# Mutating a minibinder against a Staphylococcaceae pathogenicity island protein

The target is a pathogenicity island protein from Staphylococcaceae.

Target sequence: MVKTLEKARVRELPTDHSQVFNVITNAPNKYITRDKVLRQLRLEINQANYRWLASIISDLVLRFKYPIGSCRTREKRGYYIITSKQDKDDAINTLESIIKGNIKRLEAVQSIKVKDEKGNEW

Starting binder sequence: EEYRFTEEQAEALLIAYRQQMEEFRKRGKKFGDPEAEKLFEEARKAFREFKKAGASKEGIAAFLKLIAKMRAYFQKVRALEAAQ

A model of the two together, with the target as the first chain:
């Protein structure tokens, strides 16, 4: 029953998720960069905190169903609430670009040929 | 083009804004400031309108109004706190 309710209804946010959501929605501009989110939370700018922030955003979208987008163009850099079709398309295009880049890199690695000490290739 | 929130998204936004509204109300009402009280009532009205609109075609417009009214109230509460 509880799992079914979680799929059908969103529960109150944990503290970290609520704080991140609040920073994004209360920003003076529609878009807020990850650095500005971390600074508003009084966290250091480093890779560990970037990964933490990304995990919170992922939870907000996947687990809690918030319509949060991310974009990387000069005019639309950062996180935002999706409130239009253009906002949604921008977020999808950003994610698709990342996926396509990762696929290209995977294919390049797969094509690397190496020889062992016996001269065999794989 | 008619973008709409899903029912799940609208419900999530309602829960989050109810949480934030209650938090800032507790912090702000002790000042007895007439402007803050007016802004709170405007935010509360916008919240009820968004709750009614939900995932309907009116939901986005109601949400944009809600976010503007909530920001105004939150900024007023923060200003009062900074002045004490």
């Amino acid at each position: 029953m509880v799992k079914t309710l979680e799929k059908a209804r969103v529960r109150e946010l944990p503290t970290d998720h609520s704080q991140v959501f609040n920073v994004i929605t209360n920003a003076p501009n529609k878009y807020i960069t990850r650095d500005k989110v971390l600074r508003q939370l009084r966290l250091e700018i480093n890779q560990a905190n970037y990964r933490w922030l990304a995990s919170i955003i992922s939870d907000l979208v996947l687990r809690f169903k918030y319509p949060i987008g991310s974009c990387r163009t000069r005019e639309k850099r950062g996180y935002y609430i999706i409130t239009s079709k253009q906002d949604k398309d921008d977020a999808i295009n950003t994610l698709e670009s990342i996926i396509k880049g990762n696929i290209k890199r995977l294919e390049a690695v797969q094509s690397i040929k190496v020889k062992d000490e016996k001269g065999n290739e794989w | 083009e008619e973008y709409r929130f899903t029912e799940e998204q609208a419900e999530a936004l309602l829960i989050a804004y109810r949480q934030q509204m209650e938090e800032f109300r507790k912090r702000g009402k002790k000042f007895g400031d007439p402007e803050a009280e007016k802004l709170f009532e405007e935010a509360r009205k916008a919240f009820r309108e968004f709750k009614k609109a939900g995932a309907s075609k009116e939901g986005i417009a109601a949400f944009l109004k809600l976010i503007a009214k909530m920001r105004a109230y939150f900024q007023k509460v923060r200003a009062l706190e900074a002045a004490q």

Every structure and every effect on binding described here is computed rather than measured.

## Step 1: p.Arg71Lys

Arg71, on the binder's third helix, hydrogen-bonds to the backbone of target Thr25 and Ala27. Exchanging it for lysine is predicted to leave binding about the same.

Lys71 keeps the bond to Ala27 and rests against target Asn26, so the bond to Thr25 appears dispensable. The starting design remains the template, the best design so far and the one on which the next mutation is made.

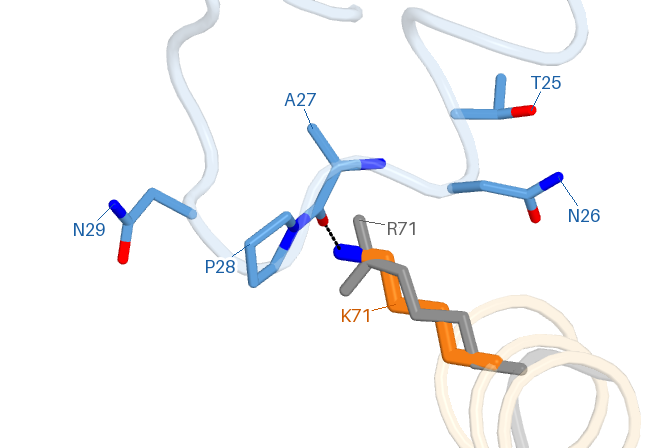
Close-up of p.Arg71Lys, with the old side chain in gray, the new one in orange and target residues Thr25 to Asn29 in blue. Throughout, dashed lines are the polar contacts of just the one model drawn; the text follows the consensus of the predictions, so the two can differ.

## Step 2: p.Gln20Met

On the binder's first helix, Gln20 lies against target Asn22. Methionine in its place is predicted to impair binding, and the template keeps glutamine.

The variant cannot be placed reliably on the target, so its contacts offer no explanation. One possibility is that this polar patch prefers an amide, which can donate and accept hydrogen bonds, to a nonpolar side chain.

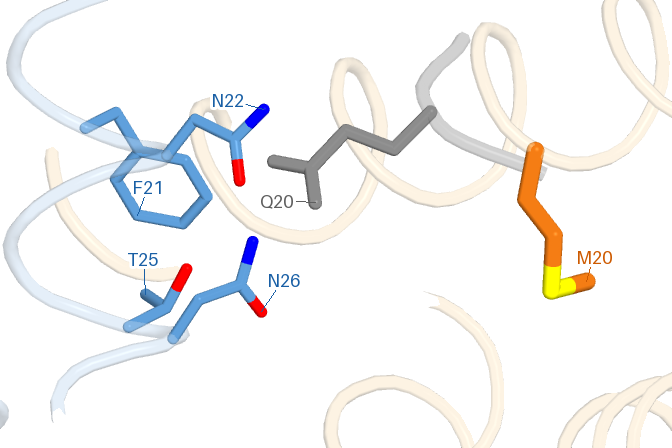
The p.Gln20Met variant laid onto the template's pose, near target Phe21, Asn22, Thr25 and Asn26.

## Step 3: p.Gln20Glu

The same Gln20, next to target Asn22, now becomes glutamate, which has nearly the same shape. This mutation is predicted to impair binding and is set aside.

Again the bound arrangement is too uncertain to interpret. Neither glutamate nor methionine has glutamine's side-chain hydrogen-bond donor, which may be what this position needs.

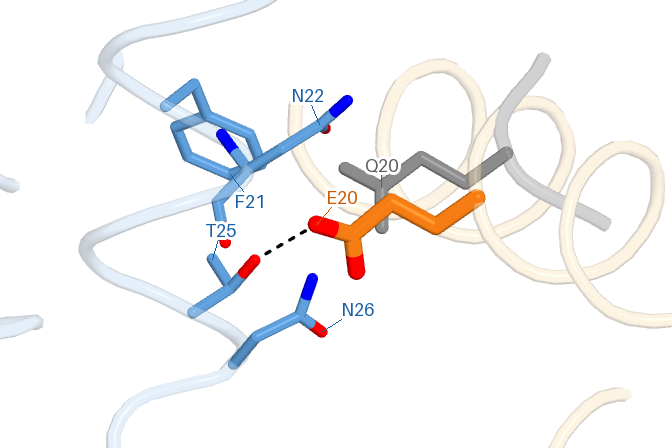
The p.Gln20Glu mutation with target Phe21, Asn22, Thr25 and Asn26.

## Step 4: p.Ile67Gln and p.Arg78Lys

Two residues on the binder's third helix change together. Ile67, which has no consistent contact with the target, becomes glutamine, and Arg78, which only grazes target Asn26, becomes lysine. The pair is predicted to improve binding greatly, and the variant becomes the template.

Gln67 hydrogen-bonds to the backbone and side chain of target Thr25, while Lys78 makes no lasting contact. Elsewhere, binder Tyr17 gains a hydrogen bond to Thr25, and binder Gln19 bonds to the backbone of target Leu13. The polar network around Thr25 is a plausible cause, but neither mutation is tested alone, so the credit stays with the pair.

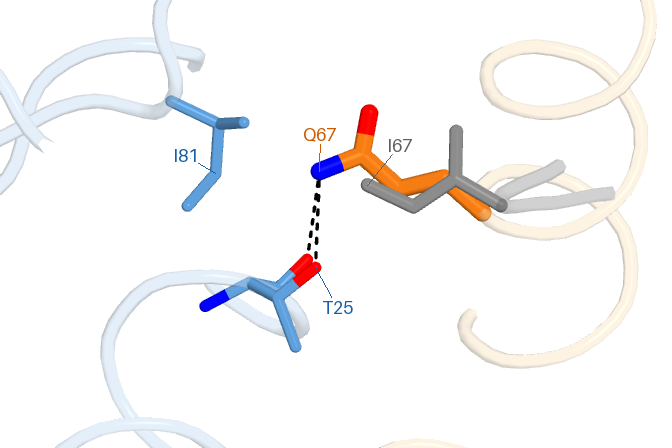
The p.Ile67Gln mutation beside target Thr25 and Ile81.

## Step 5: p.Phe74Val

Binder Phe74 leans on target Asn26. Trimming it to valine is predicted to improve binding, and the mutation joins the template.

Val74 still touches Asn26, and binder Tyr17 picks up a contact with target Phe21 that is also seen in the starting design. A compact side chain may fit beside the small, polar asparagine more comfortably than an aromatic ring does.

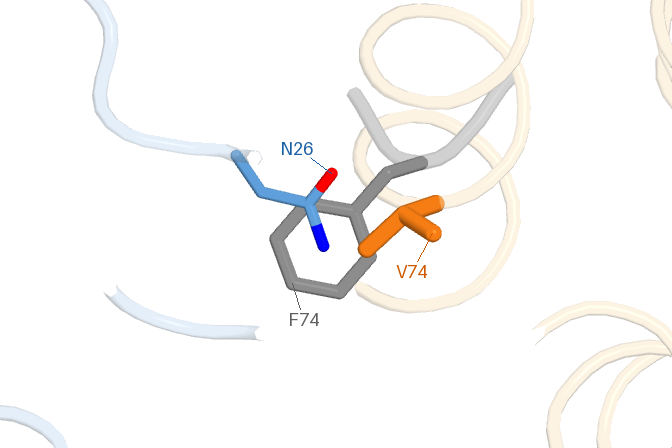
The p.Phe74Val mutation next to target Asn26.

## Step 6: p.Ala16Glu

Ala16, on the binder's first helix, sits against the rings of target Phe21 and Tyr66. Putting glutamate here is predicted to impair binding, so the template retains alanine.

Glu16 keeps those neighbors, reaches target Leu13 and hydrogen-bonds to target Ser18. However, binder Gln19 leaves Leu13 and bonds to target Glu12, and binder Arg71 stops packing against target Asn26. A long, charged side chain probably crowds this largely nonpolar site and pays for shedding its water. Added contacts need not mean a better fit.

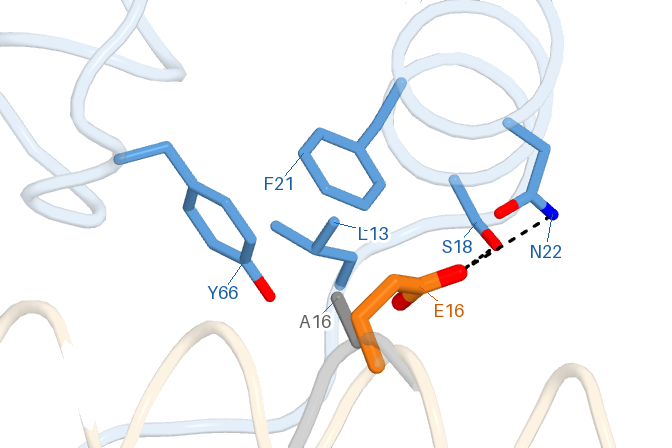
The p.Ala16Glu mutation among target Leu13, Ser18, Phe21 and Tyr66.

## Step 7: p.Tyr3Glu

Tyr3, in the binder's N-terminal loop, spreads across target Ile82, Thr83, Ser84, Lys85 and Lys88. Its replacement by glutamate is predicted to impair binding severely and is not kept.

Glu3 touches only Ser84 and Lys85, with a hydrogen bond to the Lys85 backbone, and binder Leu64 loses contact with Thr83. Although the nearby lysines might seem to invite a negative charge, the broad surface of the ring apparently matters more.

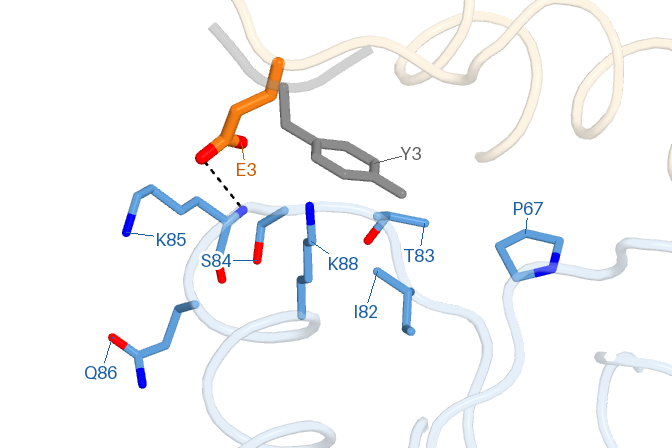
The p.Tyr3Glu mutation with target Ile82, Thr83, Ser84, Lys85 and Lys88.

## Step 8: p.Arg71Lys

Lysine is tried at position 71 of the current template, where Arg71 contacts target Asn26 and hydrogen-bonds to the backbone of target Ala27. Predicted binding is essentially unchanged, and arginine stays.

Lys71 reproduces these interactions, suggesting that either long, basic side chain can serve here.

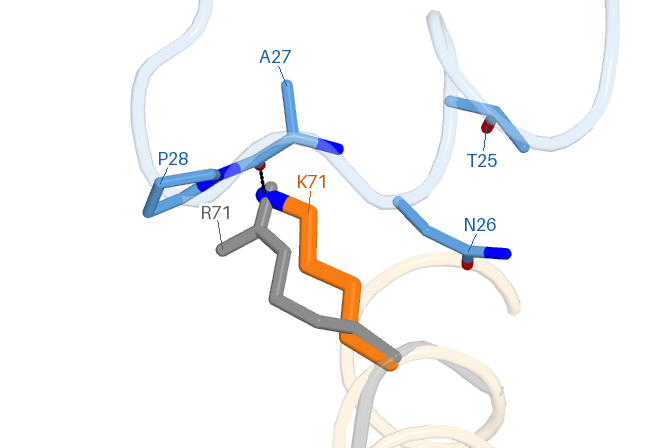
The p.Arg71Lys mutation alongside target Thr25 to Pro28.

## Step 9: p.Ile15Val and p.Val74Asn

Binder Ile15, which touches target Arg11, shortens to valine, while Val74, against target Asn26, becomes asparagine. Together they make little difference to predicted binding, and neither is carried forward.

Val15 contacts target Val10 and Glu12, and Asn74 packs against Asn26 and hydrogen-bonds to it. Bonds to target Thr25 shift: binder Gln20 gains one, while binder Tyr17 and Gln67 lose theirs to its side chain. Gln20 also gives up its bond to Asn26, and binder Glu23 bonds to target Asn22. These gains and losses may roughly cancel.

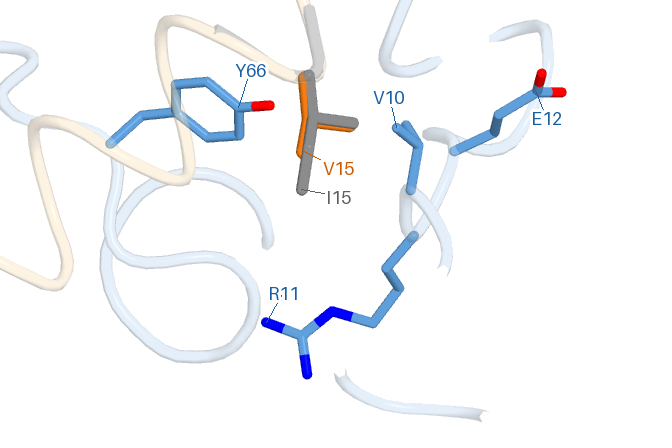
The p.Ile15Val mutation near target Val10, Arg11, Glu12 and Tyr66.

## Step 10: p.Ala12Asp

Binder Ala12 nestles against target Tyr66 and hydrogen-bonds to it through its own backbone. Aspartate at this position is predicted to impair binding sharply, leaving the template as it is.

Asp12 preserves those interactions, but the surrounding interface loosens: binder Tyr3, Glu8 and Gln9 lose contact with target Lys88, Lys65 and Pro67, respectively. A likely reason is that a carboxylate held close to an aromatic ring is poorly solvated, which unsettles this end of the binder.

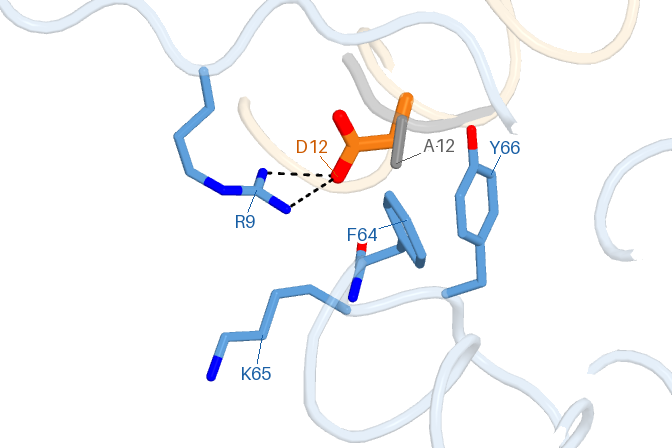
The p.Ala12Asp mutation with target Arg9, Phe64, Lys65 and Tyr66.

## Step 11: p.Phe5Met

Phe5, in the binder's N-terminal loop, rests on target Pro67. A change to methionine is predicted to impair binding, so phenylalanine remains.

Met5 finds no stable partner on the target. Aromatic rings stack well against proline, and a flexible chain, even a hydrophobic one, seems a poor substitute for that flat face.

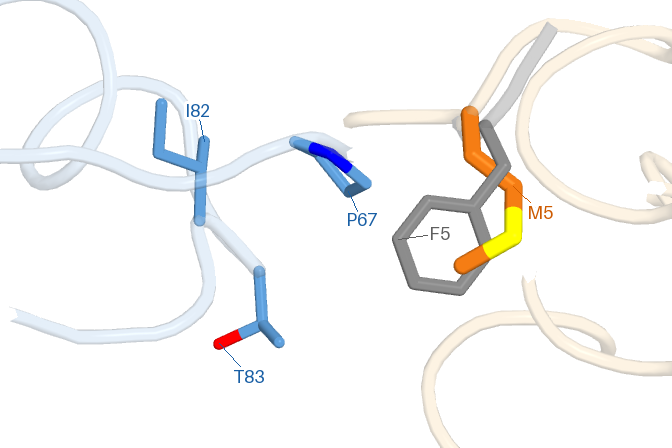
The p.Phe5Met mutation near target Pro67, Ile82 and Thr83.

## Step 12: p.Glu8Ser and p.Ala12Leu

Binder Glu8, lying along target Lys65, becomes serine, and Ala12, against target Tyr66, becomes leucine. The prediction is for much the same binding, and the template stands.

Ser8 no longer holds Lys65, but Leu12 reaches it while keeping the packing and backbone bond to Tyr66. Binder Arg71 gains contact with target Ala27, whereas binder Tyr3 slips from target Ile82 and Lys88, and binder Phe5 from target Pro67. The new packing may offset these losses, and position 12 appears to have room for more than a methyl group.

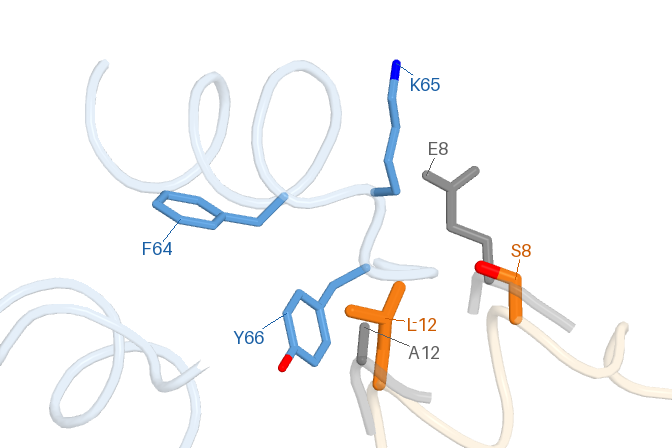
The p.Glu8Ser and p.Ala12Leu mutations beside target Phe64, Lys65 and Tyr66.

## Step 13: p.Val74Ser

Binder Val74, in contact with target Asn26, is reduced to serine. This is predicted to impair binding, and the template keeps valine.

Ser74 hardly reaches Asn26. Taken with phenylalanine and asparagine at this position, the result suggests a preference for medium size: enough to make contact, without the bulk of a ring.

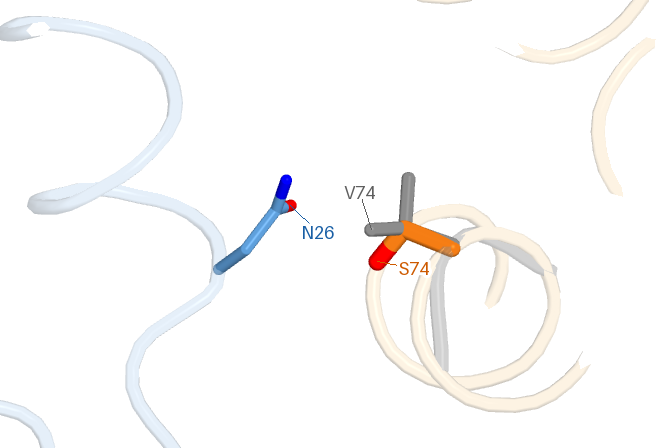
The p.Val74Ser mutation next to target Asn26.

## Step 14: p.Glu8Ile

Binder Glu8, which touches target Lys65, now changes to isoleucine. No appreciable effect on binding is predicted, and the mutation is not adopted.

Ile8 packs against Lys65 too. The glutamate's negative charge therefore seems to contribute little, despite its positively charged neighbor.

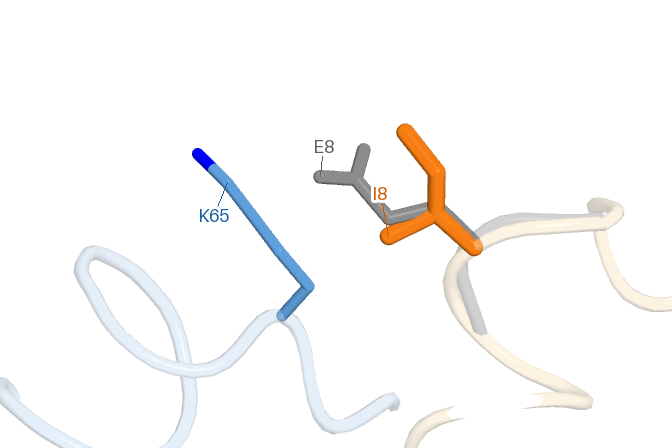
The p.Glu8Ile mutation beside target Lys65.

## Step 15: p.Ala16Gly

Changing binder Ala16 to glycine removes the methyl group that touches target Phe21 and Tyr66. The mutation is predicted to improve binding, and this variant becomes the template.

The Gly16 backbone now hydrogen-bonds to Tyr66. Binder Gln20 gains a bond to the side chain of target Thr25, while binder Tyr17 and Gln67 lose theirs. Glycine usually destabilizes a helix, but here it may let the backbone approach the target closely enough to outweigh that cost.

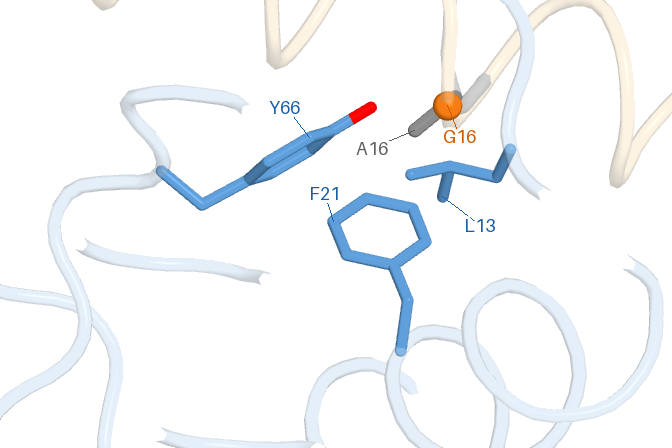
The p.Ala16Gly mutation among target Leu13, Phe21 and Tyr66.

## Step 16: p.Ile15Glu

In this template, binder Ile15 contacts target Arg11 and Glu12. With glutamate there, predicted binding holds about level, so isoleucine stays.

Glu15 lies against target Val10 and Glu12, with no salt bridge to Arg11. The position is probably exposed enough to accept quite different side chains.

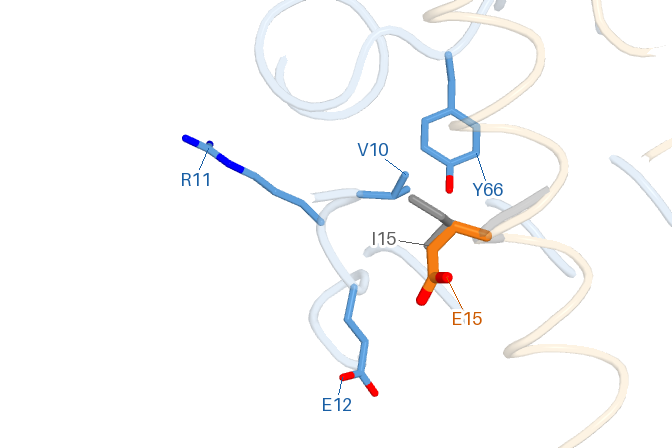
The p.Ile15Glu mutation near target Val10, Arg11, Glu12 and Tyr66.

## Step 17: p.Arg71Leu

Binder Arg71 currently hydrogen-bonds to the backbone of target Thr25 and Ala27 and lies against target Asn26. Leucine is predicted to neither improve nor impair binding appreciably, and the template is unchanged.

Leu71 retains only the packing against Asn26. Arginine's hydrogen bonds may bring little net benefit, as often happens where water can satisfy the same groups.

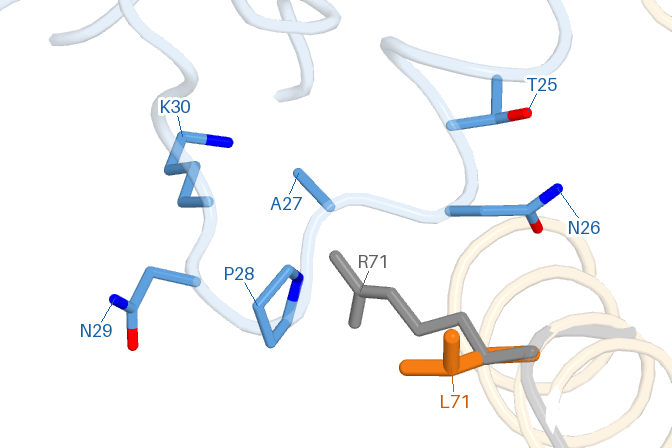
The p.Arg71Leu mutation alongside target Thr25 to Lys30.

## Step 18: p.Gly16Val and p.Arg71Trp

Binder Gly16, whose backbone bonds to target Tyr66, becomes valine, and Arg71, which engages target Thr25, Asn26 and Ala27, becomes tryptophan. The combination is predicted to impair binding greatly and is dropped.

Val16 presses against target Leu13, Phe21 and Tyr66 but loses the backbone bond. Trp71 packs against Asn26 and bonds to its backbone. Binder Tyr3 also loses contact with target Lys88, and binder Gln20 its bond to Thr25. Crowding at position 16 would fit the earlier steps, although the bulky tryptophan could also be responsible.

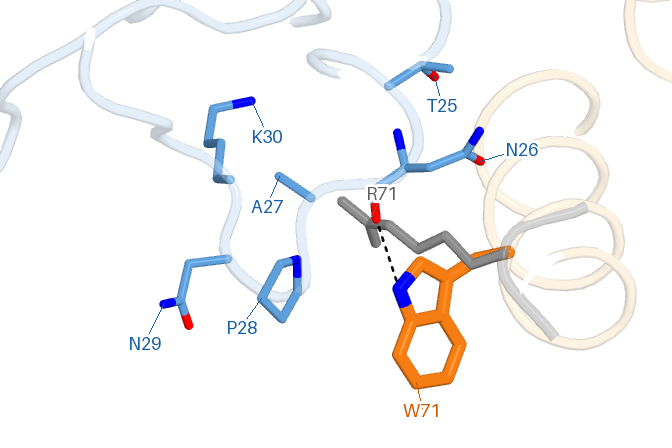
The p.Arg71Trp mutation alongside target Thr25 to Lys30.

## Step 19: p.Ala12Met

Methionine replaces binder Ala12, which touches target Tyr66 and bonds to it through the backbone. Binding is predicted to stay about the same, and alanine is retained.

Met12 keeps those interactions and extends to target Val10 and Phe64. Binder Glu11 gains a salt bridge with target Arg9, while binder Tyr3 and Ile15 lose contact with target Lys88 and Arg11, respectively. Since methionine fits, as does leucine in step 12, aspartate's difficulty is more likely charge than size.

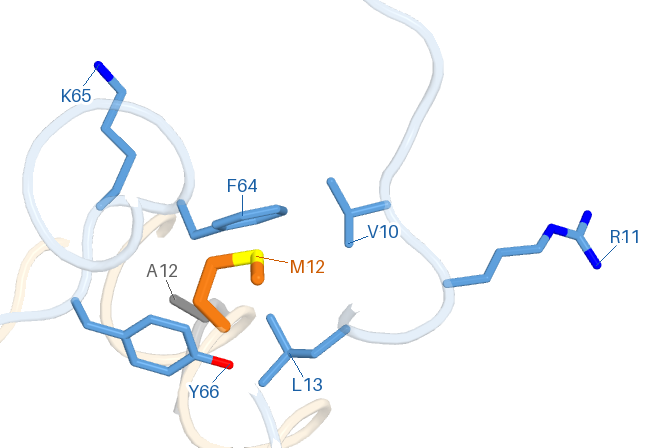
The p.Ala12Met mutation with target Val10, Phe64, Lys65 and Tyr66.

## The best design and what this target wants

The best design overall is the template from step 15, carrying p.Ala16Gly, p.Ile67Gln, p.Phe74Val and p.Arg78Lys. Together these mutations are predicted to improve binding greatly over the starting design, and the interface is modelled with confidence.

Final binder sequence: EEYRFTEEQAEALLIGYRQQMEEFRKRGKKFGDPEAEKLFEEARKAFREFKKAGASKEGIAAFLKLQAKMRAYVQKVKALEAAQ

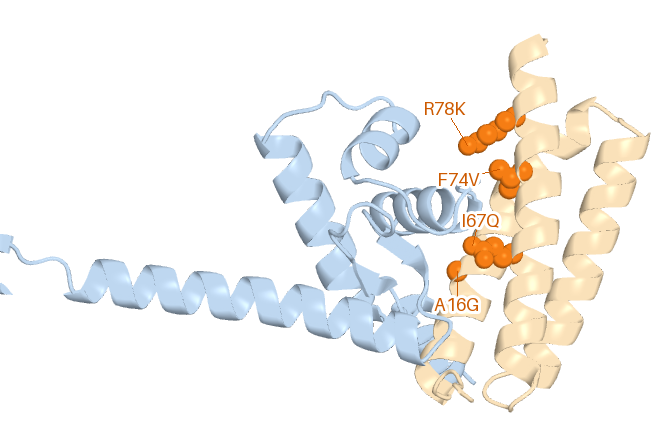
The whole final complex, with the target in pale blue, the binder in pale orange and the side chains that differ from the start as orange spheres.

The predictions favor aromatic residues in the binder's N-terminal loop, with Tyr3 covering target Ile82 to Lys85 and Lys88, and Phe5 on target Pro67. On the first helix, they favor glycine at position 16, close to target Tyr66, and alanine or a larger nonpolar residue at position 12. Binder Leu13 and Tyr17 add packing around target Phe21, as do binder Ile60 and Phe63 around target Thr83, though none of these is tested by mutation.

Around target Asn22, Thr25 and Asn26, the predictions favor neutral amides: binder Gln20, and probably Gln67, which is tested only together with Lys78. Position 74 suits a medium-sized side chain such as valine. Binder positions 8, 15 and 71 are more permissive, each accepting a change of charge with little predicted effect.

The changes to avoid in the binder are acidic residues at positions 3, 12, 16 and 20, methionine at positions 5 and 20, added bulk at position 16, and a side chain as large as phenylalanine or as small as serine at position 74.